# A helical minibinder on a FadR family regulator

The surface this binder covered was mostly helical, with alanine-rich patches and a strip of leucine, methionine and phenylalanine among charged and polar side chains. It belonged to a DNA-binding FadR family transcriptional regulator from Actinomycetes.

Target sequence: MKTADRALRGILQRIADGTYPIKAELPPESDIAAELGMSRLSVREAMRELIADGVIAAKQGRRHRIAPTIHWSVRSRELATTVAALEGGSQRLVDELLEARQVLEVEICRLAATRITDEQLEQMQQQVDIMESTRDSLDEADIAANVAADLVFHQVIVDAARNRFLATGMRPLADMLFAVREQTSRSAEVRTDALHHHRQILAALTDRDPGAAADAMAAHMDQTMEASHGLSLS

The starting binder had 75 residues and met the target with two helices: SMTKREIIENYLEKARPVRDRLQEAKQKADDHDHDHDHDEDERRKINIEIASLLLELGDILSDMMDQLLEHLKNQ

Predicted starting complex, target first:
Amino acid sequence: MKTADRALRGILQRIADGTYPIKAELPPESDIAAELGMSRLSVREAMRELIADGVIAAKQGRRHRIAPTIHWSVRSRELATTVAALEGGSQRLVDELLEARQVLEVEICRLAATRITDEQLEQMQQQVDIMESTRDSLDEADIAANVAADLVFHQVIVDAARNRFLATGMRPLADMLFAVREQTSRSAEVRTDALHHHRQILAALTDRDPGAAADAMAAHMDQTMEASHGLSLS
Amino acid sequence: SMTKREIIENYLEKARPVRDRLQEAKQKADDHDHDHDHDEDERRKINIEIASLLLELGDILSDMMDQLLEHLKNQ
């Protein structure tokens, strides 16, 4: 599995840098394996995954081709970063990811308001306390603790909604945004603004008020979008 | 089993070199954007480097998150 992941990333890197151009035929699997210094089995497994994601078009009687990115099912960090490199920067992709996250997480938060347990509220309060104690710090350990608390805070809400299909849809979106969250949260101003919104979300969930929970999450997602525009992710 | 503090410290050790390289790559991008001799191929290479570093950072954060969620289960 680790070896197939290395093969997958190796192929995607060569797509990103133009060695394997969009719409062009790929070399035979044996040549790809030699170029990457990897086994043919690992390359075949990676190719199978790329075909399933729509990155590679497999047509009967023809060599595999790199499909236009419009056909890619972008659901992993590997695919997201490859698309960002091909499109000349990450900001457009991050905007689309945050828009999709907002649509799902607002409804997730609305559902959580009537389903969240007292234990889950306590877990969320613990994360808010960490975010509060680390809000203004320039210490790397405190910044990391703040990021961790933010990630756990949102995961508890996803769990509290108790909808397997929303959780399934949310997971790849959250995963693709981890690095963006870390980068925005390095700013004490961003941490302060986020803490305000986290407090409003927690208050609405404590009151078990679905409308207030949805509104507070929507406001938080708007703040997150604005913070991402300050990063120079190109 | 790792404590929450140990999880954070392990993350920091792994993330530091990636973050340093990401900062350098972002500086290269900024320097290039202010250069009269703009080179689209060179800017593209910088974008690929930034994307690769963000991918590495995402891997490290995903590992930290897995450990934190496991820690939370074992309270």
């Amino acid at each position: 599995m680790k070896t197939a992941d290395r093969a997958l990333r190796g192929i995607l890197q060569r797509i990103a840098d133009g060695t394997y151009p969009i719409k062009a035929e790929l070399p035979p699997e044996s040549d790809i394996a030699a170029e990457l210094g990897m086994s043919r089995l690992s390359v075949r497994e990676a190719m199978r995954e790329l075909i399933a994601d729509g990155v590679i078009a497999a047509k009967q009687g023809r060599r595999h081709r790199i499909a236009p990115t419009i056909h890619w099912s972008v659901r992993s960090r590997e695919l997201a970063t490859t698309v960002a490199a091909l499109e000349g920067g990450s900001q457009r992709l991050v905007d689309e990811l945050l828009e999709a996250r907002q649509v799902l997480e607002v409804e997730i938060c609305r559902l959580a308001a009537t389903r969240i347990t007292d234990e889950q509220l306590e877990q969320m309060q613990q994360q808010v306390d960490i975010m509060e104690s680390t809000r203004d710090s320039l210490d790397e350990a405190d910044i990391a603790a703040n990021v961790a608390a933010d990630l756990v805070f949102h995961q508890v809400i996803v769990d509290a909604a108790r909808n397997r299909f929303l959780a399934t849809g949310m997971r790849p979106l959250a995963d693709m945004l981890f690095a963006v969250r870390e980068q925005t949260s390095r700013s004490a101003e961003v941490r302060t603004d986020a803490l305000h919104h986290h407090r409003q979300i927690l208050a609405a969930l404590t009151d078990r008020d679905p409308g207030a929970a949805a509104d507070a999450m929507a406001a938080h997602m708007d703040q997150t979008m604005e913070a991402s525009h300050g990063l120079s992710l190109s | 089993s790792m404590t929450k503090r140990e999880i954070i410290e392990n993350y920091l050790e792994k993330a530091r070199p990636v973050r340093d390289r990401l900062q350098e790559a972002k500086q290269k991008a900024d320097d290039h954007d202010h250069d009269h001799d703009h080179d689209e191929d060179e800017r593209r290479k910088i974008n690929i480097e930034i994307a690769s570093l963000l991918l590495e950072l995402g891997d490290i954060l995903s590992d930290m998150m897995d450990q934190l969620l496991e820690h939370l289960k074992n309270q």

All structures and outcomes here were computed, so every statement about binding is a prediction rather than a measurement. Each trial edited the parent, meaning the best design up to that point.

## Helix 1 and the start of helix 2

Binder Arg19 formed salt bridges with target Glu140 and Glu182, close to target Arg186. Binding was modelled for Arg19Leu, which hurt it badly. No reliable placement emerged, probably because leucine could not pair with either carboxylate.

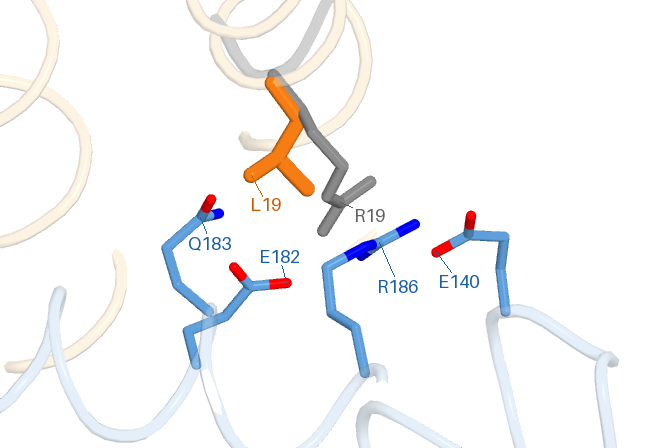
Arg19Leu by target Glu140, Glu182 and Arg186, with the old side chain gray, the new one orange and target residues blue. Dashes in these pictures mark polar contacts in a single prediction; some don't hold up in repeat predictions, and the text doesn't count them.

Next came Arg43Gln, where the arginine only grazed target Ser234. Predicted binding improved, and this became the parent. The glutamine made no steady contact, although binder Arg44 picked up target Ala16 and Ala85. The contacts offered no clear explanation.

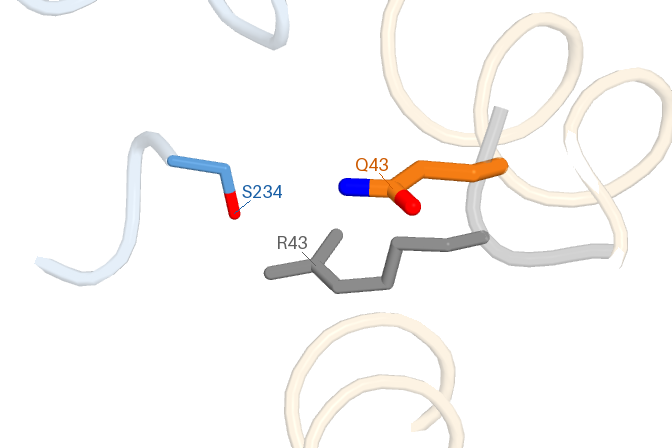
Arg43Gln near target Ser234.

## The middle of helix 2

Gly58Ala, Leu61Ile and Leu72Ile came together. Binder Gly58 skimmed target Asp175, Phe178 and Ala179, Leu61 rested on target Leu151, Phe178 and Glu182, and Leu72 met target Gln123. This form was predicted to perform far worse than the parent and had no dependable docking. An added methyl or shifted branch may have crowded the surface around target Phe178.

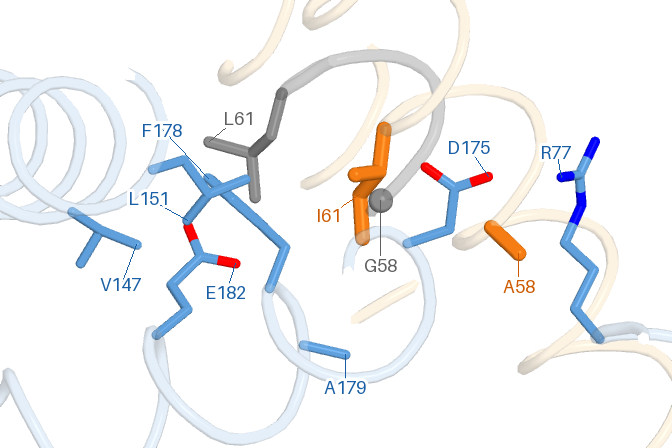
Leu61Ile and Gly58Ala around target Leu151, Phe178 and Ala179.

Arg19Met, Leu22Lys and Leu55Gln replaced residues touching target Glu140, Gln183, and the Arg77/Met176 pair, respectively. Modelled binding fell steeply, and the complex could not be placed with confidence. Losing a salt bridge and making two greasy positions polar could each have contributed.

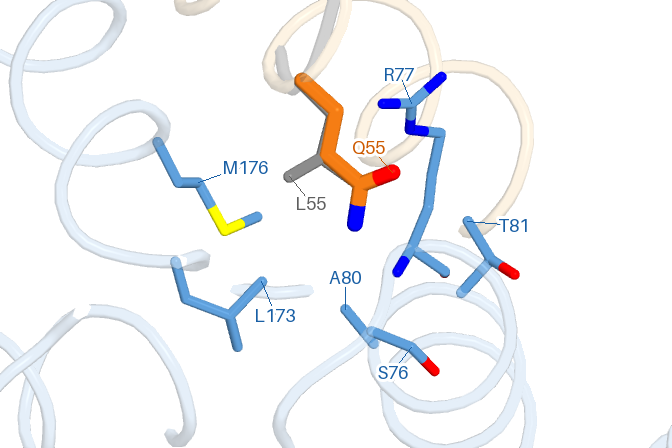
Leu55Gln, laid onto the earlier design's pose, near target Arg77 and Met176.

Another trial combined Arg19Lys, Ile48Gln, Ser52Gln and Ser62Ile. The old residues bridged to target Glu140, leaned on target Ala85, brushed target Thr81 and touched target Phe178, in that order. The set greatly worsened predicted binding. Yet Lys19 paired with both target glutamates, Gln48 reached target Asp17, and Gln52 hydrogen-bonded to target Gln13. Ile62 pressed against target Arg77, Asp175 and Phe178, perhaps too much greasy bulk beside charged groups.

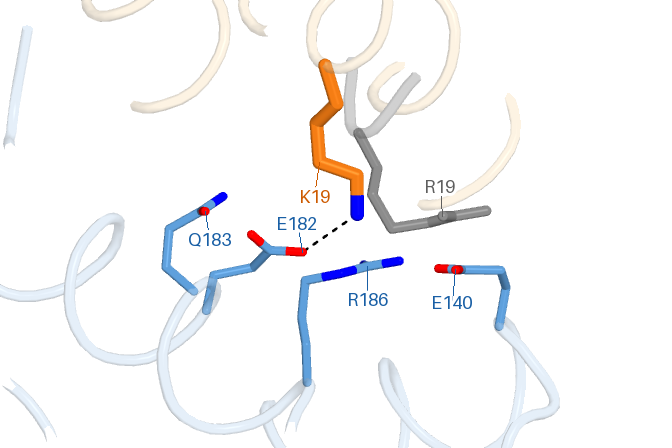
Arg19Lys among target Glu140, Glu182 and Arg186.

Leu61Met changed only the leucine lying across target Leu151, Phe178 and Glu182. Against the target, this form was predicted to do much worse than the parent. Methionine kept the latter two but lost target Leu151, suggesting that leucine's branched shape mattered beyond its hydrophobicity.

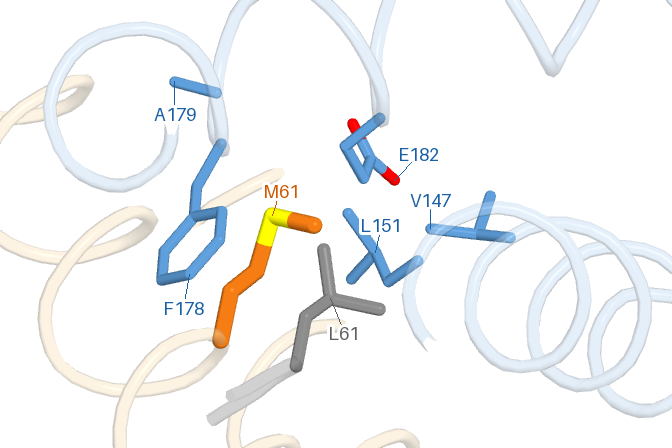
Leu61Met beside target Leu151, Phe178 and Glu182.

Ser52Glu, Leu55Phe, Glu56Asp and Met65Arg were evaluated together. Binder Ser52 hardly reached target Thr81, Leu55 touched target Arg77 and Met176, Glu56 had no steady partner, and Met65 lay on target Leu151, Gln155 and Phe178. The edits helped predicted binding and were all carried forward.

Phe55 spread across target Arg77, Ala80, Thr81, Leu173 and Met176. Glu52 made a backbone hydrogen bond with target Arg77, and Asp56 formed a salt bridge to it. Arg65 kept methionine's contacts and added a hydrogen bond to target Gln155. Fuller packing and complementary charge plausibly both helped, though no edit was isolated.

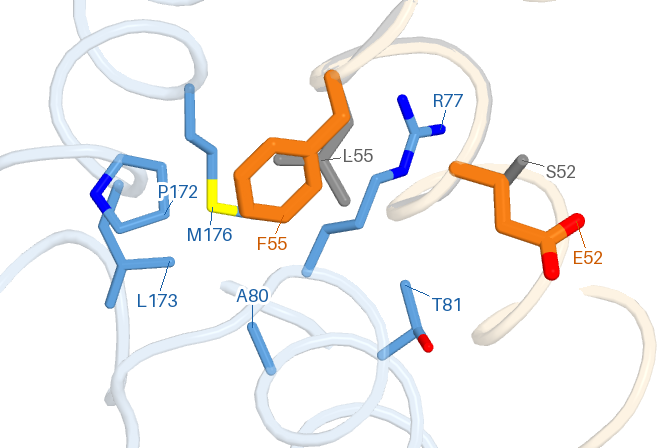
Leu55Phe and Ser52Glu by target Arg77, Thr81, Leu173 and Met176.

## Around the rim

Lys73Arg altered a residue with no lasting target contact, and it left predicted binding about where it was. The arginine reached target Asp159, but an exposed salt bridge probably gained little over contact with water. The parent stayed.

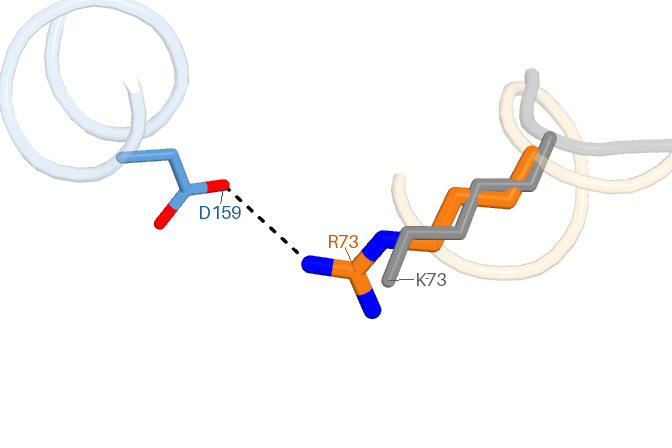
Lys73Arg near target Asp159.

Arg19Lys, Lys26Gln, Glu52Gln and Leu72Ala followed. Binder Arg19 bridged target Glu140 and Glu182, Lys26 hydrogen-bonded to target Gln183 and the Leu231 backbone, Glu52 met target Arg77 and Thr81, and Leu72 touched target Gln123. This form was modelled on a par with the parent and set aside. Lys19 kept both bridges, Gln26 still bonded to target Gln183 and Gln52 to target Arg77, while Ala72 nearly lost contact. Preserving those polar links likely sufficed.

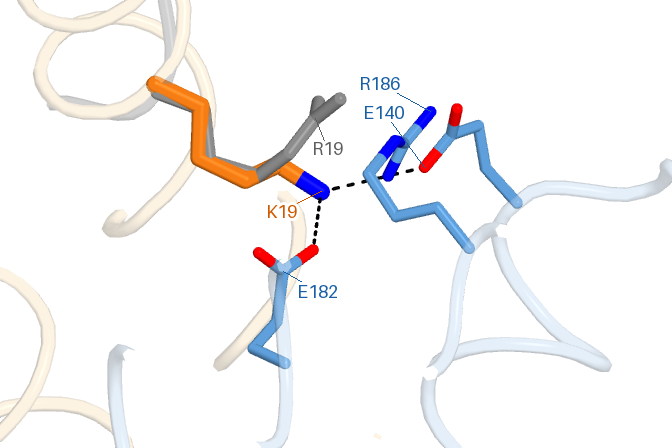
Arg19Lys with target Glu140, Glu182 and Arg186.

Glu52Asp, Leu57Phe, Arg65Lys and Leu68Arg changed residues that contacted, in turn, target Arg77 and Thr81; Ala179 and Glu182; Leu151, Gln155 and Phe178; and Val152. They neither helped nor hurt predicted binding and were not kept. Asp52 bridged to target Arg77, Phe57 found no new partners, Lys65 lost target Gln155, and Arg68 hydrogen-bonded to target Gln127. Gains and losses may have cancelled.

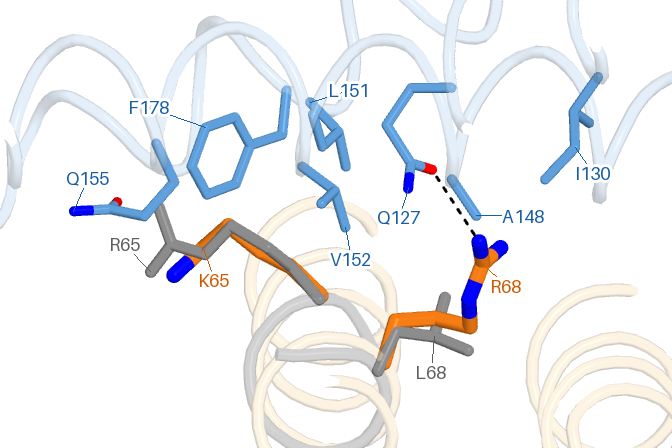
Arg65Lys and Leu68Arg near target Gln127, Val152, Gln155 and Phe178.

Then came Ile8Phe, Ser62Arg and Leu72Thr, at positions facing target Ala144, Phe178 and Gln123, respectively. Expected binding held level, so the parent remained. Phe8 extended over target Ala145 and Ala148, Arg62 paired with target Asp175, and Thr72 made only faint contact. Binder Asp59 lost its bridge to target Arg77, possibly offsetting the additions.

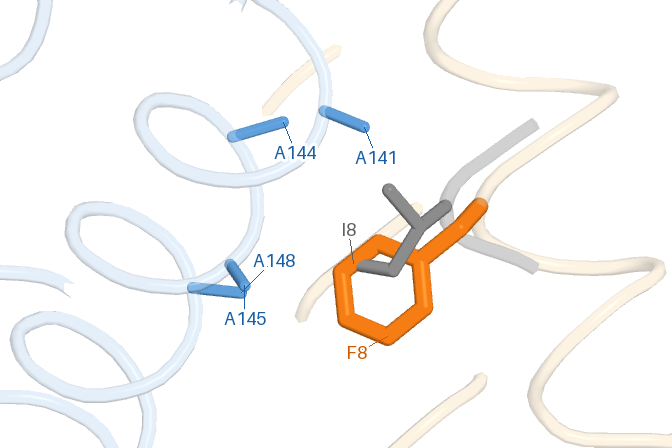
Ile8Phe over target Ala141, Ala144, Ala145 and Ala148.

Asn47His replaced a residue that hydrogen-bonded to the backbone of target Gly88 and touched target Gly89. It was predicted to match the parent and was not adopted. Histidine kept the bond and lay against both glycines, apparently doing the same job.

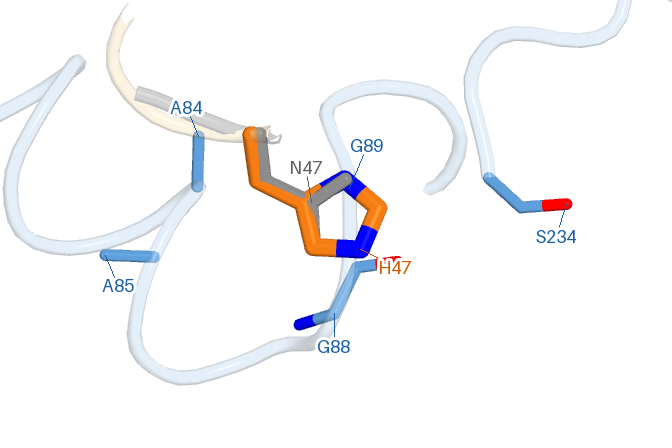
Asn47His at target Gly88 and Gly89.

## Along the face of helix 2

Leu12Ala, Phe55Leu, Leu61Gly and Leu72Met were tested as a group. Binder Leu12 covered target Glu140, Ala141 and Ala144, Phe55 filled the patch around target Leu173 and Met176, Leu61 covered target Leu151, Phe178 and Glu182, and Leu72 met target Gln123. Computed binding weakened. Ala12 and Gly61 scarcely reached the target, and Leu55 held only target Arg77. Met72 added target Val152, presumably too little to replace the lost packing.

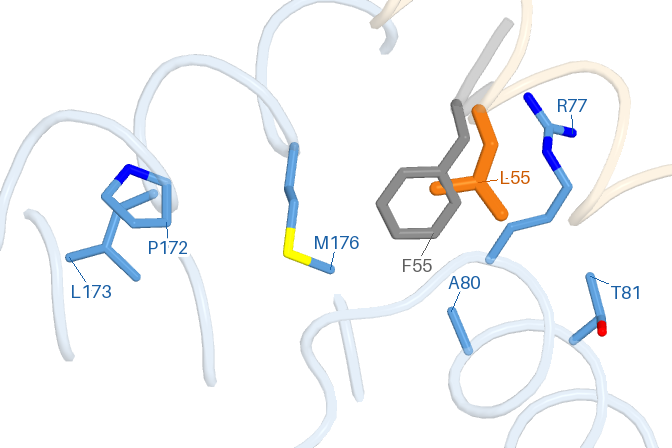
Phe55Leu near target Arg77, Leu173 and Met176.

In the trial of Arg44Val, Arg65Ala and Leu69Arg, binder Arg44 had lightly touched target Ala16, Asp17 and Ala85, Arg65 had spanned target Leu151, Gln155 and Phe178, and Leu69 had met target Gln155. Predicted binding dropped sharply. Val44 sat against target Ala16 and Asp17, and Arg69 bridged to target Asp159, but Ala65 retained only target Leu151. Binder Asn47 also lost its hydrogen bond to the target. Shortening position 65 was a plausible cause, though not an isolated one.

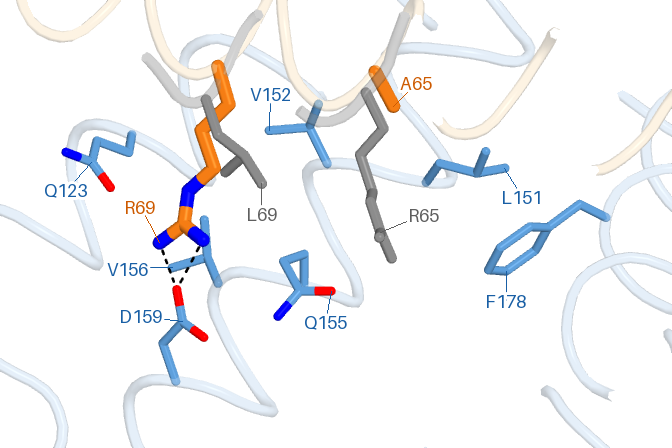
Arg65Ala and Leu69Arg by target Leu151, Gln155, Asp159 and Phe178.

Arg19Lys, Phe55Ser, Asp56His and Leu61Ile replaced the partners of the target's Glu140/Glu182 pair, Leu173/Met176 patch, Arg77 and Leu151/Phe178 patch, respectively. This form was predicted to fare far worse than the parent. Lys19 kept its bridges, but Ser55 touched only target Arg77, His56 made no salt bridge, and Ile61 lost target Leu151. The damage therefore probably lay in helix 2.

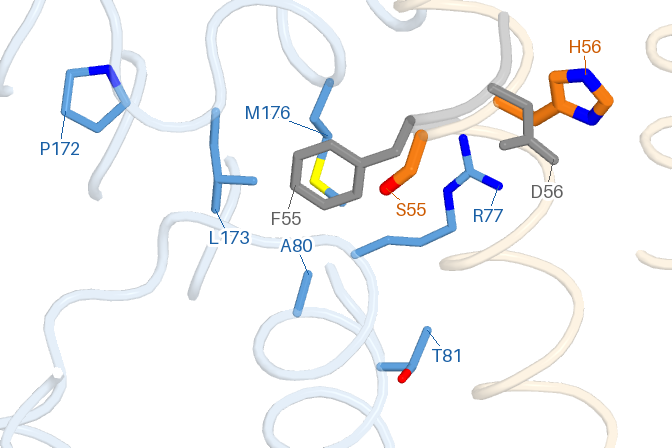
Phe55Ser and Asp56His near target Arg77, Leu173 and Met176.

Binding was also evaluated for Lys26Gln, Ile48Gln and Leu68Ala. Binder Lys26 bonded to target Gln183 and the Leu231 backbone, Ile48 touched target Ala85, and Leu68 touched target Val152. The prediction improved, making this the new parent. Gln26 kept target Gln183 and met target Ser232, while Ala68 largely withdrew. Gln48 hydrogen-bonded to target Gln13 and lay against target Thr81 and Ala85. An amide may have suited this partly polar spot, although the same edit had appeared in a much poorer combination earlier.

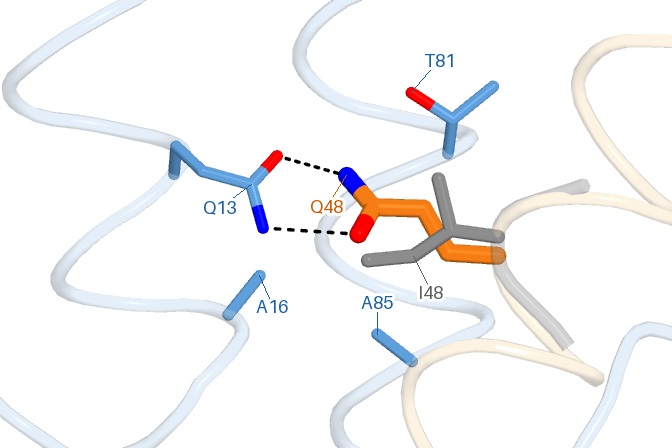
Ile48Gln among target Gln13, Thr81 and Ala85.

Leu72Val shortened the side chain resting on target Gln123. It left modelled binding essentially unchanged and was not kept. Valine preserved the contact, consistent with a tolerant edge position.

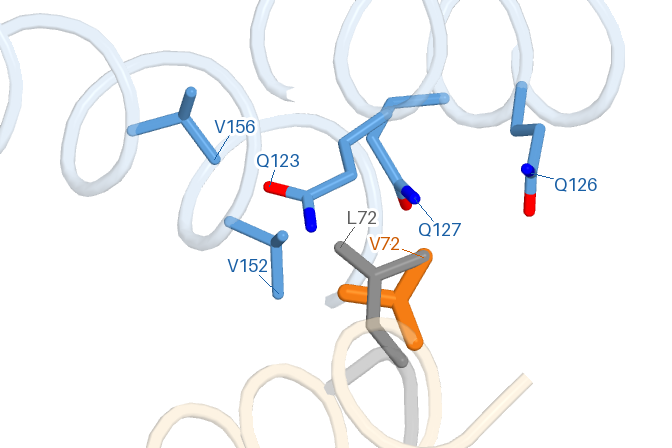
Leu72Val near target Gln123 and Gln126.

## The whole interface

The best design carried Lys26Gln, Arg43Gln, Ile48Gln, Ser52Glu, Leu55Phe, Glu56Asp, Met65Arg and Leu68Ala. It was predicted to bind far better than the start, with a confidently modelled interface.

Final sequence: SMTKREIIENYLEKARPVRDRLQEAQQKADDHDHDHDHDEDEQRKINQEIAELLFDLGDILSDMRDQALEHLKNQ

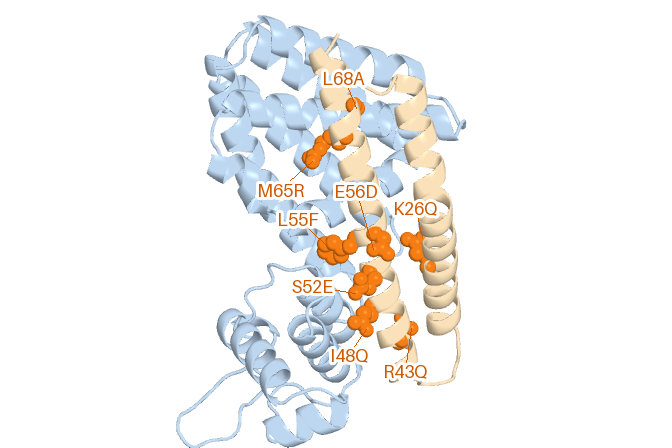
The final complex, with the target pale blue, the binder pale orange and side chains that differ from the start as orange spheres.

The clearest evidence came from single edits. The predictions favored a positive charge at binder position 19, facing target Glu140 and Glu182, and leucine at 61, against target Leu151 and Phe178.

In combinations, they favored phenylalanine at binder position 55 over target Leu173 and Met176, acidic residues at 52 and 56 around target Arg77, and a long side chain at 65 across target Leu151 and Phe178. Glutamine fitted at 26 and 48, while 47, 68, 72 and 73 tolerated change.

They disfavored hydrophobic replacements at binder position 19, other shapes at 61 and, less certainly, small residues at 55 or 65 and added bulk at 58. Extra salt bridges on the rim brought no evident predicted gain.